# Minibinder against a Streptomyces STAS domain: working through the mutants one change at a time

The target is a STAS domain-containing protein from Streptomyces.

Target sequence: MITMDVQCSGGSVLAKVSGNLDDEAGAALQRALEGVTGFERDLMVDLHGMVSMDADGLLHLLDLHRRAEGLGLRVLAIGWQPQPQRLMAEVAGIPGPGSAVGERYALAGFRRLIEERAQRARDRADFAAGWLPRA

Starting minibinder, 67 residues: FSRSERLLVEVGFLVDEAINIALEAGDFETANRLWDEVNKAVREDDDRAFRRLRREARAYIRRERAR

Co-folded model of the target and the binder:
Amino acid sequence: MITMDVQCSGGSVLAKVSGNLDDEAGAALQRALEGVTGFERDLMVDLHGMVSMDADGLLHLLDLHRRAEGLGLRVLAIGWQPQPQRLMAEVAGIPGPGSAVGERYALAGFRRLIEERAQRARDRADFAAGWLPRA
Amino acid sequence: FSRSERLLVEVGFLVDEAINIALEAGDFETANRLWDEVNKAVREDDDRAFRRLRREARAYIRRERAR
């Protein structure tokens, strides 16, 4: 159950997200960019009202980030609450708060962490198959 | 945008730039601190924190770009 308020001013888009970000959020997040006219340069996603997030909700946020970048927007999600921060750390496989915070909590950095996790899984499979020359 | 919202957008993106520079330089302590502080400022709607972070982020970026 999610509520989103989108405002545009001075080349910036501010999307305030409230509630619980889950699989039901997809339609709302997909429509967040319908008001973007092509003159905007920035999207800020204010998450201080988003008190919980699950993995499906996170995928919808990543999709929003990707679509906004496709429109030429610079994207930043900010105001993370503790539970969503824990989920991002858990999905990235990085124990505890405080490690590489910018990469872990910004959506752009989170994409890098997911890519690194996928690469580590690929390297593990290659090591088991004898393909990785360095241990 | 309200005054607080304008400050949020300005400072959020400025701090994000400083964080990315810190991460590329391996300065994880600065990156983590700035991220914690800007998220706290957003949660508390703390204009004084935003203005302090703006000054700090600008100084950090200037120092790192000068090298």
């Amino acid at each position: 159950m999610i509520t989103m308020d989108v405002q545009c001013s001075g080349g910036s888009v501010l999307a305030k997200v409230s509630g619980n970000l889950d699989d039901e959020a997809g339609a709302a997040l997909q429509r967040a960019l319908e008001g973007v006219t092509g003159f905007e340069r920035d999207l800020m996603v204010d998450l201080h009202g988003m008190v919980s997030m699950d993995a499906d909700g996170l995928l919808h946020l990543l999709d929003l980030h990707r679509r906004a970048e496709g429109l030429g927007l610079r994207v930043l999600a900010i105001g993370w609450q503790p539970q969503p921060q824990r989920l991002m750390a858990e999905v990235a496989g990085i124990p505890g708060p405080g490690s590489a915070v910018g990469e872990r909590y910004a959506l752009a950095g989170f994409r890098r962490l997911i890519e690194e996790r996928a690469q580590r899984a690929r390297d593990r499979a290659d090591f088991a198959a004898g393909w990785l020359p360095r241990a | 945008f309200s005054r607080s919202e304008r400050l949020l957008v300005e400072v959020g993106f400025l701090v994000d730039e400083a964080i990315n520079i810190a991460l590329e330089a391996g300065d994880f302590e600065t990156a983590n601190r700035l991220w914690d502080e800007v998220n706290k400022a957003v949660r508390e709607d703390d204009d004084r924190a935003f203005r302090r972070l703006r000054r700090e982020a600008r100084a950090y970026i200037r120092r790192e770009r000068a090298r």

The structures here are computer models, and every statement about binding is a prediction drawn from them, not a measurement.

## 1. Leu8Gln

The first mutant changes Leu8, in the binder's first helix, to glutamine. It is a much poorer predicted binder than the starting design. Leu8 packs against the target's Met44, one greasy side chain on another. With Gln8 the model no longer settles on a reliable placement against the target. A likely reason is that glutamine's polar amide is a poor partner for methionine. The working design keeps Leu8.

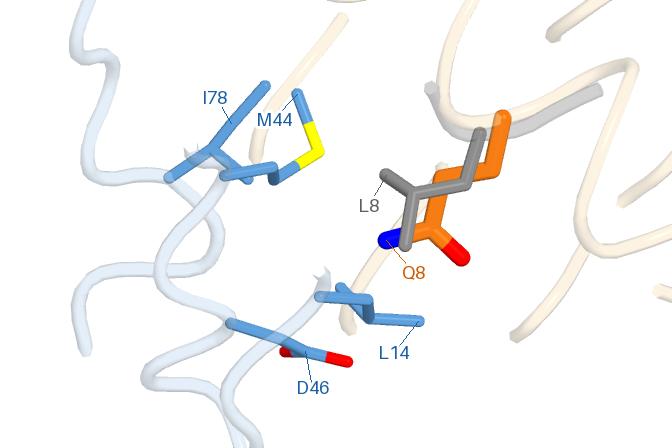
Close-up of Leu8Gln, laid onto the earlier design's pose, with the old side chain in gray, the new one in orange, and target residues Leu14, Met44, Asp46 and Ile78 in blue. These views use one predicted model apiece and draw its polar contacts as dashes; some don't hold up in repeat predictions, and the text doesn't count them.

## 2. Trp35Tyr

Next, Trp35 in the second helix becomes tyrosine. The predicted effect is strongly negative. Trp35 lies across three target residues, Leu76, Trp80 and Tyr105, whereas Tyr35 keeps only Tyr105. The smaller ring probably cannot cover the same area, even though it is still aromatic. Trp35 stays.

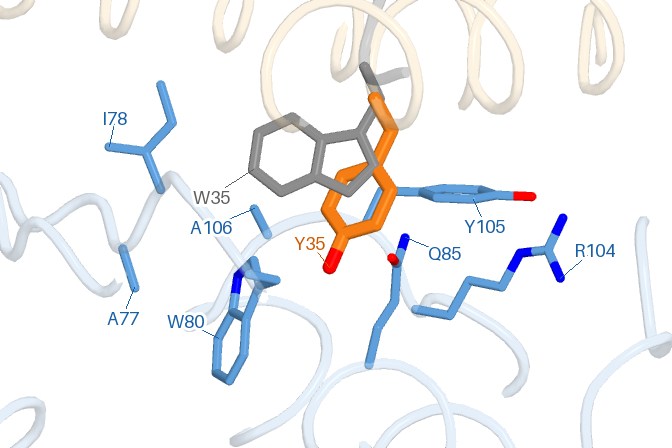
Close-up of Trp35Tyr, with target residues including Trp80, Arg104 and Tyr105.

## 3. Trp35Leu

The same position now receives leucine, which is greasy but has no ring. This is computed to be unfavorable, though by a smaller margin than tyrosine was. Leu35 loses all three of tryptophan's partners and rests against the target's Arg104 instead. The shared feature of the two replacements is that both are smaller than tryptophan and both lose Leu76 and Trp80. The contacts don't explain why leucine, which keeps none of the original partners, does less harm than tyrosine. The working design is still the starting one.

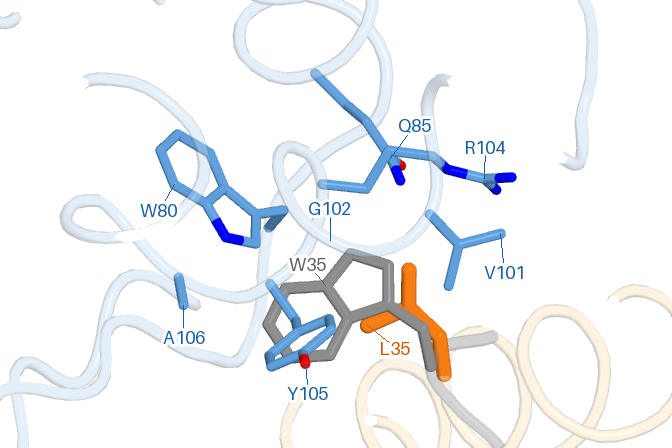
Close-up of Trp35Leu, with target residues including Trp80, Arg104 and Tyr105.

## 4. Val9Trp

Here Val9, next to Leu8 in the first helix, is swapped for tryptophan. The mutant is a far poorer predicted binder. Val9 is a small side chain touching the target's Met44. Once Trp9 is in place, the modelled complex has no dependable arrangement, so there are no new contacts to read. Tryptophan is hydrophobic too, so lost greasiness is not the obvious problem; its much greater bulk may be. Val9 is retained.

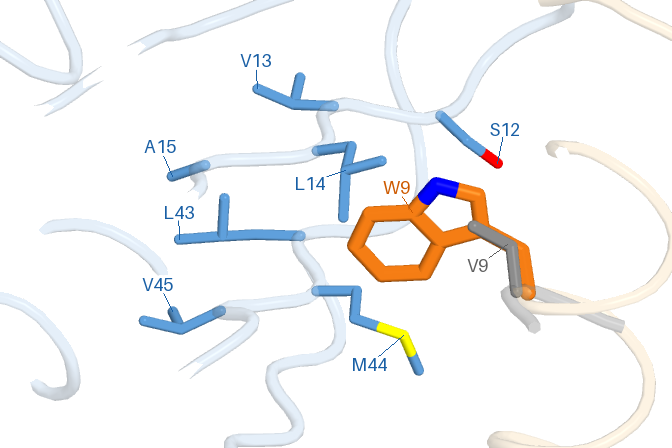
Close-up of Val9Trp, laid onto the earlier design's pose, with target residues including Ser12, Leu14 and Met44.

## 5. Leu8His

Back at Leu8, the change is to histidine. The predicted effect is negative again, and large. As with glutamine, the contact with the target's Met44 gives way to a complex the model cannot place with any certainty. Histidine and glutamine differ in shape, but both are more polar than leucine, which fits the idea that this spot facing Met44 wants a hydrophobic side chain. Leu8 remains in the working design.

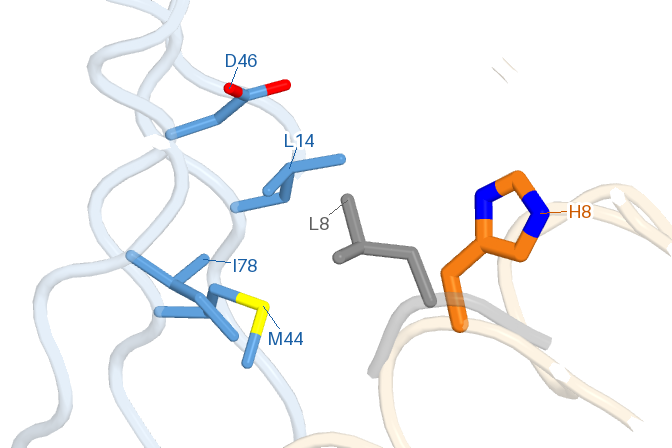
Close-up of Leu8His, laid onto the earlier design's pose, with target residues Leu14, Met44, Asp46 and Ile78.

## 6. Asn39Gln

Asn39, in the second helix, becomes glutamine, which carries the same amide group on a longer side chain. It is computed to be highly unfavorable. The Asn39 side chain hydrogen-bonds to the target's backbone at Gly79 and Trp80. With Gln39, the predicted position of the binder is no longer trustworthy. Since the chemical group is unchanged, the extra length is the probable culprit. Asn39 stays put.

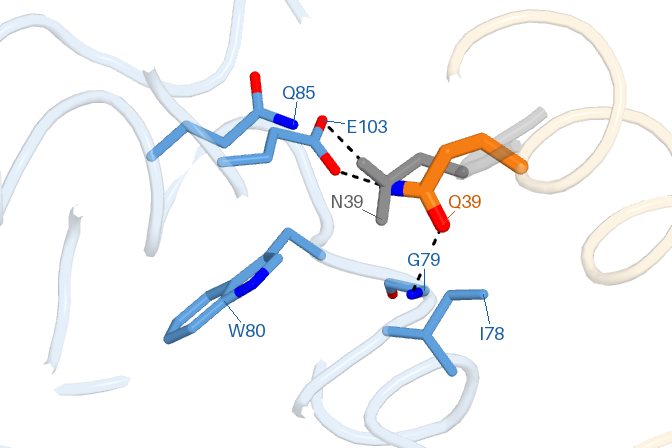
Close-up of Asn39Gln, with target residues including Ile78, Gly79 and Trp80.

## 7. Asn39Pro

The next mutant puts proline at the same position. This one is also a far poorer predicted binder. Proline's side chain has no polar group, so it cannot replace asparagine's hydrogen bonds to the backbone of the target's Gly79 and Trp80. Proline also tends to disturb helices, and position 39 is in one. Either effect could contribute to the loss of a credible modelled complex, and this mutant cannot separate them. The working design is unchanged.

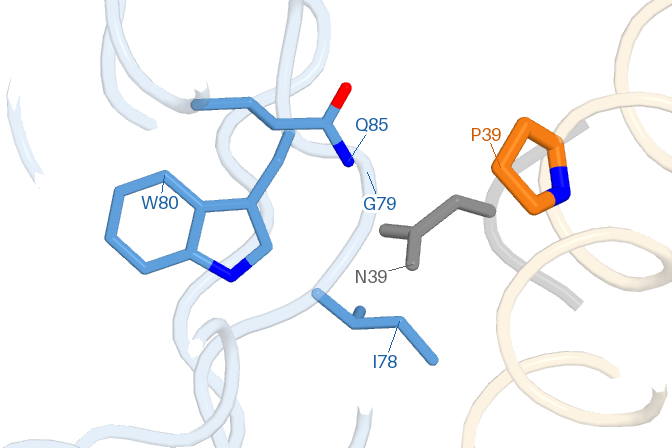
Close-up of Asn39Pro, laid onto the earlier design's pose, with target residues Ile78, Gly79, Trp80 and Gln85.

## 8. Phe13Ile

Attention moves to Phe13, in the first helix, which is changed to isoleucine. The predicted effect is severely negative. Phe13 touches five target residues: Asp42, Leu43, Met44, Arg74 and Leu76. Isoleucine is still hydrophobic, yet the model finds no convincing pose with it. The smaller, branched side chain probably cannot fill the space that the aromatic ring occupies. Phe13 is kept.

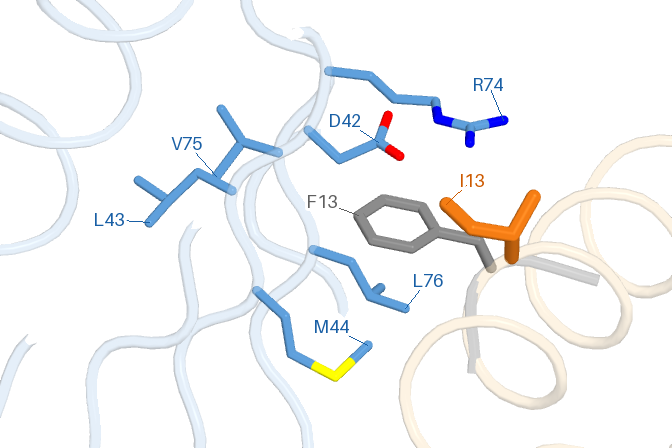
Close-up of Phe13Ile, laid onto the earlier design's pose, with target residues including Asp42, Met44, Arg74 and Leu76.

## 9. Phe13Leu

Leucine is tried at the same place. It is much worse than phenylalanine by prediction. The five-residue contact patch is again replaced by an uncertain complex. Leucine branches at a different point from isoleucine, so the shape of the branching does not look decisive; the absence of a ring is common to both. The working design still carries Phe13.

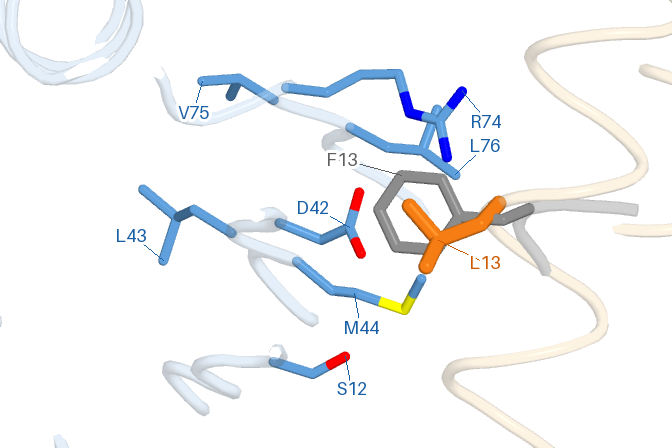
Close-up of Phe13Leu, with target residues including Asp42, Met44, Arg74 and Leu76.

## 10. Phe13Met

The third replacement at this position is methionine, long, flexible and unbranched. It too is computed to be very unfavorable, with the binder's placement left unresolved. Three hydrophobic side chains of different shapes have now failed to stand in for Phe13 in the model. That suggests the aromatic ring itself matters here, and not greasiness alone. Phe13 stays.

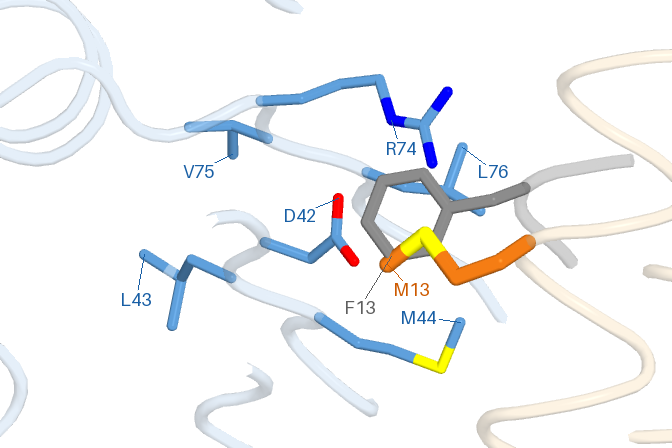
Close-up of Phe13Met, with target residues including Asp42, Met44, Arg74 and Leu76.

## 11. Val9Leu

Val9 is revisited, this time with leucine. The mutant is a better predicted binder, and Leu9 is carried forward. Valine touches only the target's Met44; leucine keeps that contact and adds Ser12. One extra carbon probably gives it enough reach to cover more surface while staying hydrophobic. Elsewhere, the binder's Asn39 also gains packing against the target's Trp80, so the benefit may not come from position 9 alone.

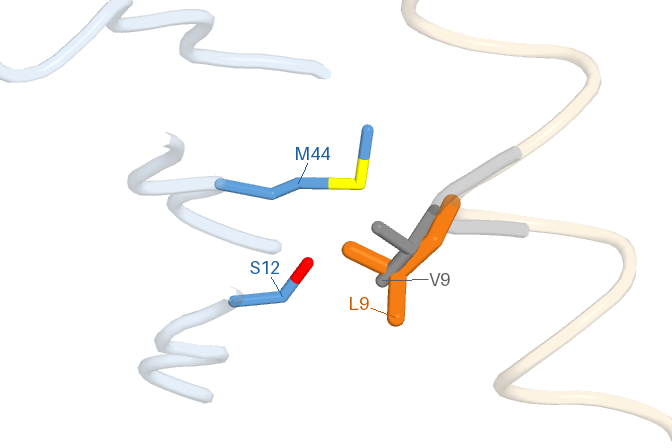
Close-up of Val9Leu, with target residues Ser12 and Met44.

## 12. Trp35Tyr, with Leu9 in place

Trp35Tyr is now repeated on the working design that contains Leu9. The predicted effect is again negative and large. In this model Trp35 packs on the target's Trp80, and with Tyr35 the complex loses its well-defined placement. The improvement at position 9 does not make the smaller ring acceptable. Trp35 remains, alongside Leu9.

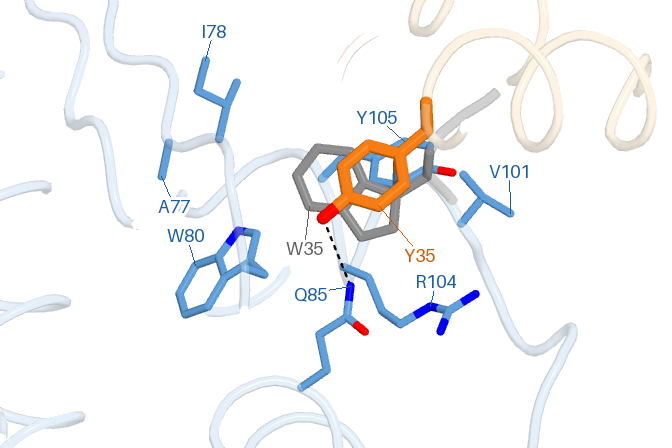
Close-up of Trp35Tyr on the Leu9 design, with target residues including Trp80, Arg104 and Tyr105.

## 13. Leu23Phe

Leu23, in the first helix, becomes phenylalanine. This is a poorer predicted binder, even though the new side chain finds more to touch. Leu23 has no lasting contact with the target in the working design, while Phe23 packs on Val101, Gly102 and Tyr105. At the same time, the binder's Asn32 loses its hydrogen bond to the target's backbone at Ala100. That loss may outweigh the added packing. Leu23 is kept.

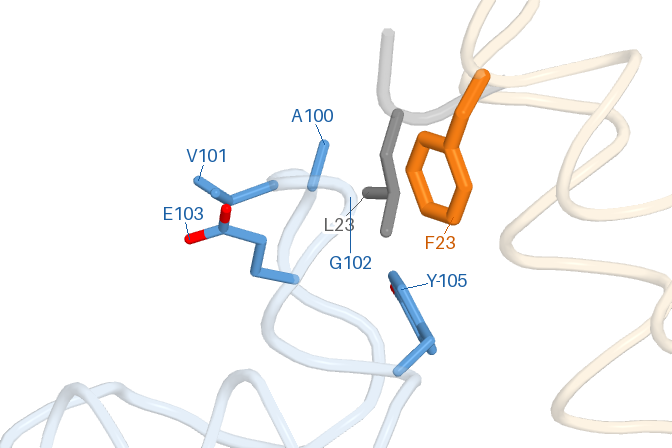
Close-up of Leu23Phe, with target residues including Val101, Gly102 and Tyr105.

## 14. Asn32Asp

Asn32, in the second helix, is changed to aspartate, which is similar in size but negatively charged. The predicted effect is positive, so Asp32 joins Leu9 in the working design. Asn32 packs on the target's Ser99 and hydrogen-bonds to the backbone of Ala100. Asp32 gives up both and instead forms a salt bridge with Arg104. Pairing opposite charges is the likely source of the gain.

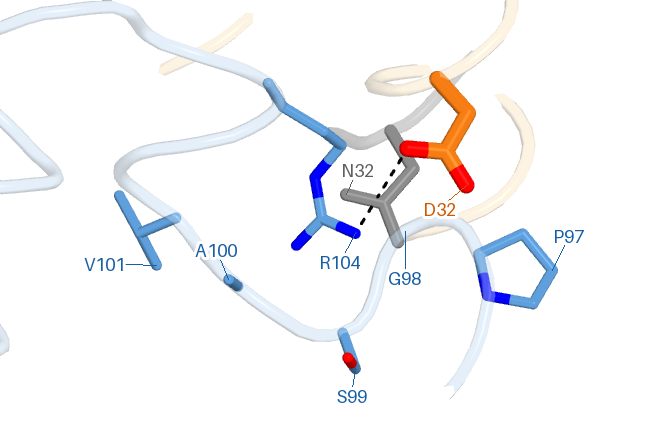
Close-up of Asn32Asp, with target residues including Ser99, Ala100 and Arg104.

## 15. Trp35Tyr, with Leu9 and Asp32 in place

The tyrosine change returns once more, now on the design with both Leu9 and Asp32. It is still a far poorer predicted binder. Here Trp35 packs on the target's Ile78, Trp80, Tyr105 and Ala106, and its side chain hydrogen-bonds to the backbone of Glu103. Tyr35 holds on to Tyr105 alone. On all three backgrounds, then, tyrosine is a poor substitute, probably because it covers less of the target. Trp35 stays.

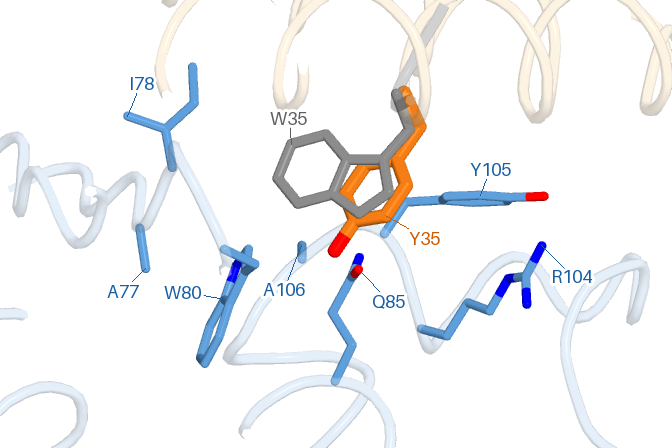
Close-up of Trp35Tyr on the Leu9 and Asp32 design, with target residues including Ile78, Trp80, Tyr105 and Ala106.

## 16. Phe28Asp

Phe28, in the second helix, becomes aspartate, a drastic switch from a greasy ring to a negative charge. The predicted effect is close to neutral. Phe28 makes only a marginal contact with the target's Arg104, and Asp28 makes no lasting one. With so little at stake here, a small effect is unsurprising. It also shows that a negative charge does not automatically capture a nearby arginine. The working design keeps Phe28.

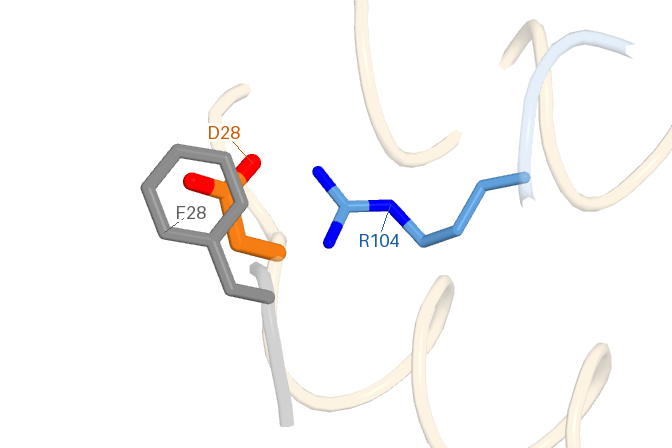
Close-up of Phe28Asp, with target residue Arg104.

## 17. Leu9Tyr

Position 9 is tested again, going from leucine to tyrosine. The mutant is predicted to bind about as well as the working design, no more. That is notable, because the contact list grows: Tyr9 keeps Ser12 and Met44, adds packing on Val13, Leu14 and Asp42, and hydrogen-bonds to Asp42 and to the backbone of Val13 and Asp42. The contacts alone don't say why this brings no gain; a cost in burying tyrosine's polar hydroxyl is one possibility. Leu9 is retained.

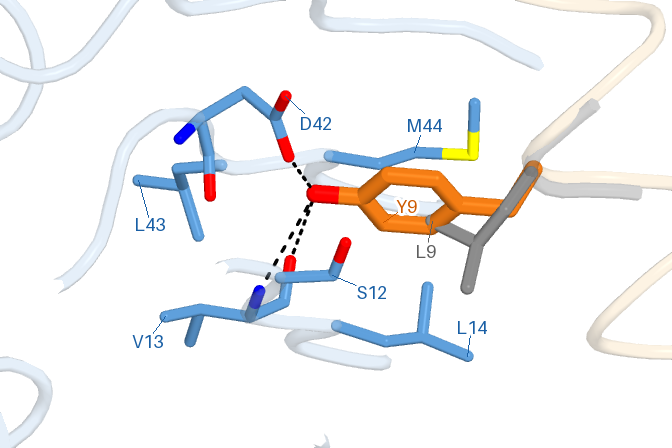
Close-up of Leu9Tyr, with target residues including Ser12, Val13, Asp42 and Met44.

## 18. Arg43Phe

The last mutant replaces Arg43, in the second helix, with phenylalanine. It is computed to be unfavorable. The Arg43 side chain hydrogen-bonds to the target's backbone at Trp80 and packs on Gln81. Phe43 packs on His48, Gly79, Trp80 and Gln81, and the binder's Val42 gains His48 as well. Phenylalanine cannot make arginine's hydrogen bond, and the wider packing apparently does not compensate. Arg43 stays.

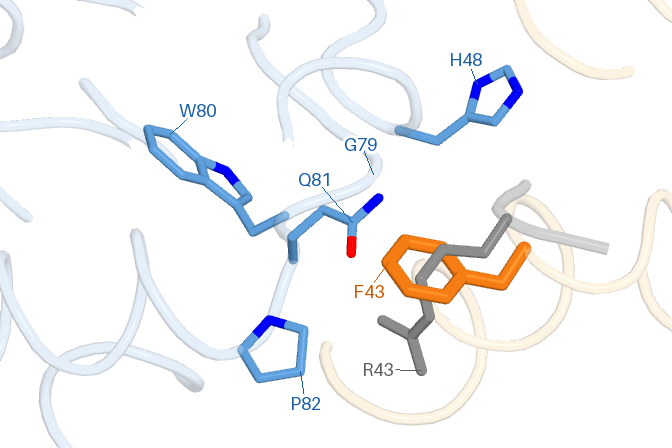
Close-up of Arg43Phe, with target residues including His48, Gly79, Trp80 and Gln81.

## The final design

The best design overall is the starting minibinder with Val9Leu/Asn32Asp. Together the two changes make it a far better predicted binder than the start, and its modelled interface is confident.

Final sequence: FSRSERLLLEVGFLVDEAINIALEAGDFETADRLWDEVNKAVREDDDRAFRRLRREARAYIRRERAR

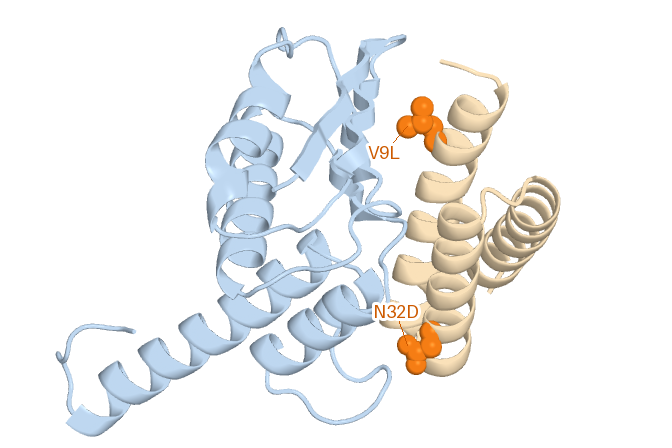
The whole final complex, with the target in pale blue, the binder in pale orange, and the side chains that differ from the start as orange spheres.

## What this target wants from a binder

The predictions favor a hydrophobic first helix against the target's Met44 region. Position 8 should stay greasy, since both polar replacements fail badly. Position 13 calls for phenylalanine: three non-aromatic side chains all do much worse. Position 9 suits a medium-sized hydrophobic residue, with leucine ahead of valine, tyrosine roughly level with leucine, and tryptophan best avoided.

On the second helix, position 35 needs tryptophan's broad surface over Trp80 and Tyr105. Position 39 needs asparagine's short amide to reach the backbone at Gly79 and Trp80, and position 43 does better with arginine's hydrogen bond than with an aromatic ring. Near Arg104, a negative charge helps at position 32 but does nothing noticeable at position 28, so placement matters as much as charge.

More contacts do not guarantee a better prediction, as Leu23Phe, Leu9Tyr and Arg43Phe all show. Phe1, Glu5, Asp16, Val38 and Val42 also touch the target in the final model, but none was varied, so their importance remains open.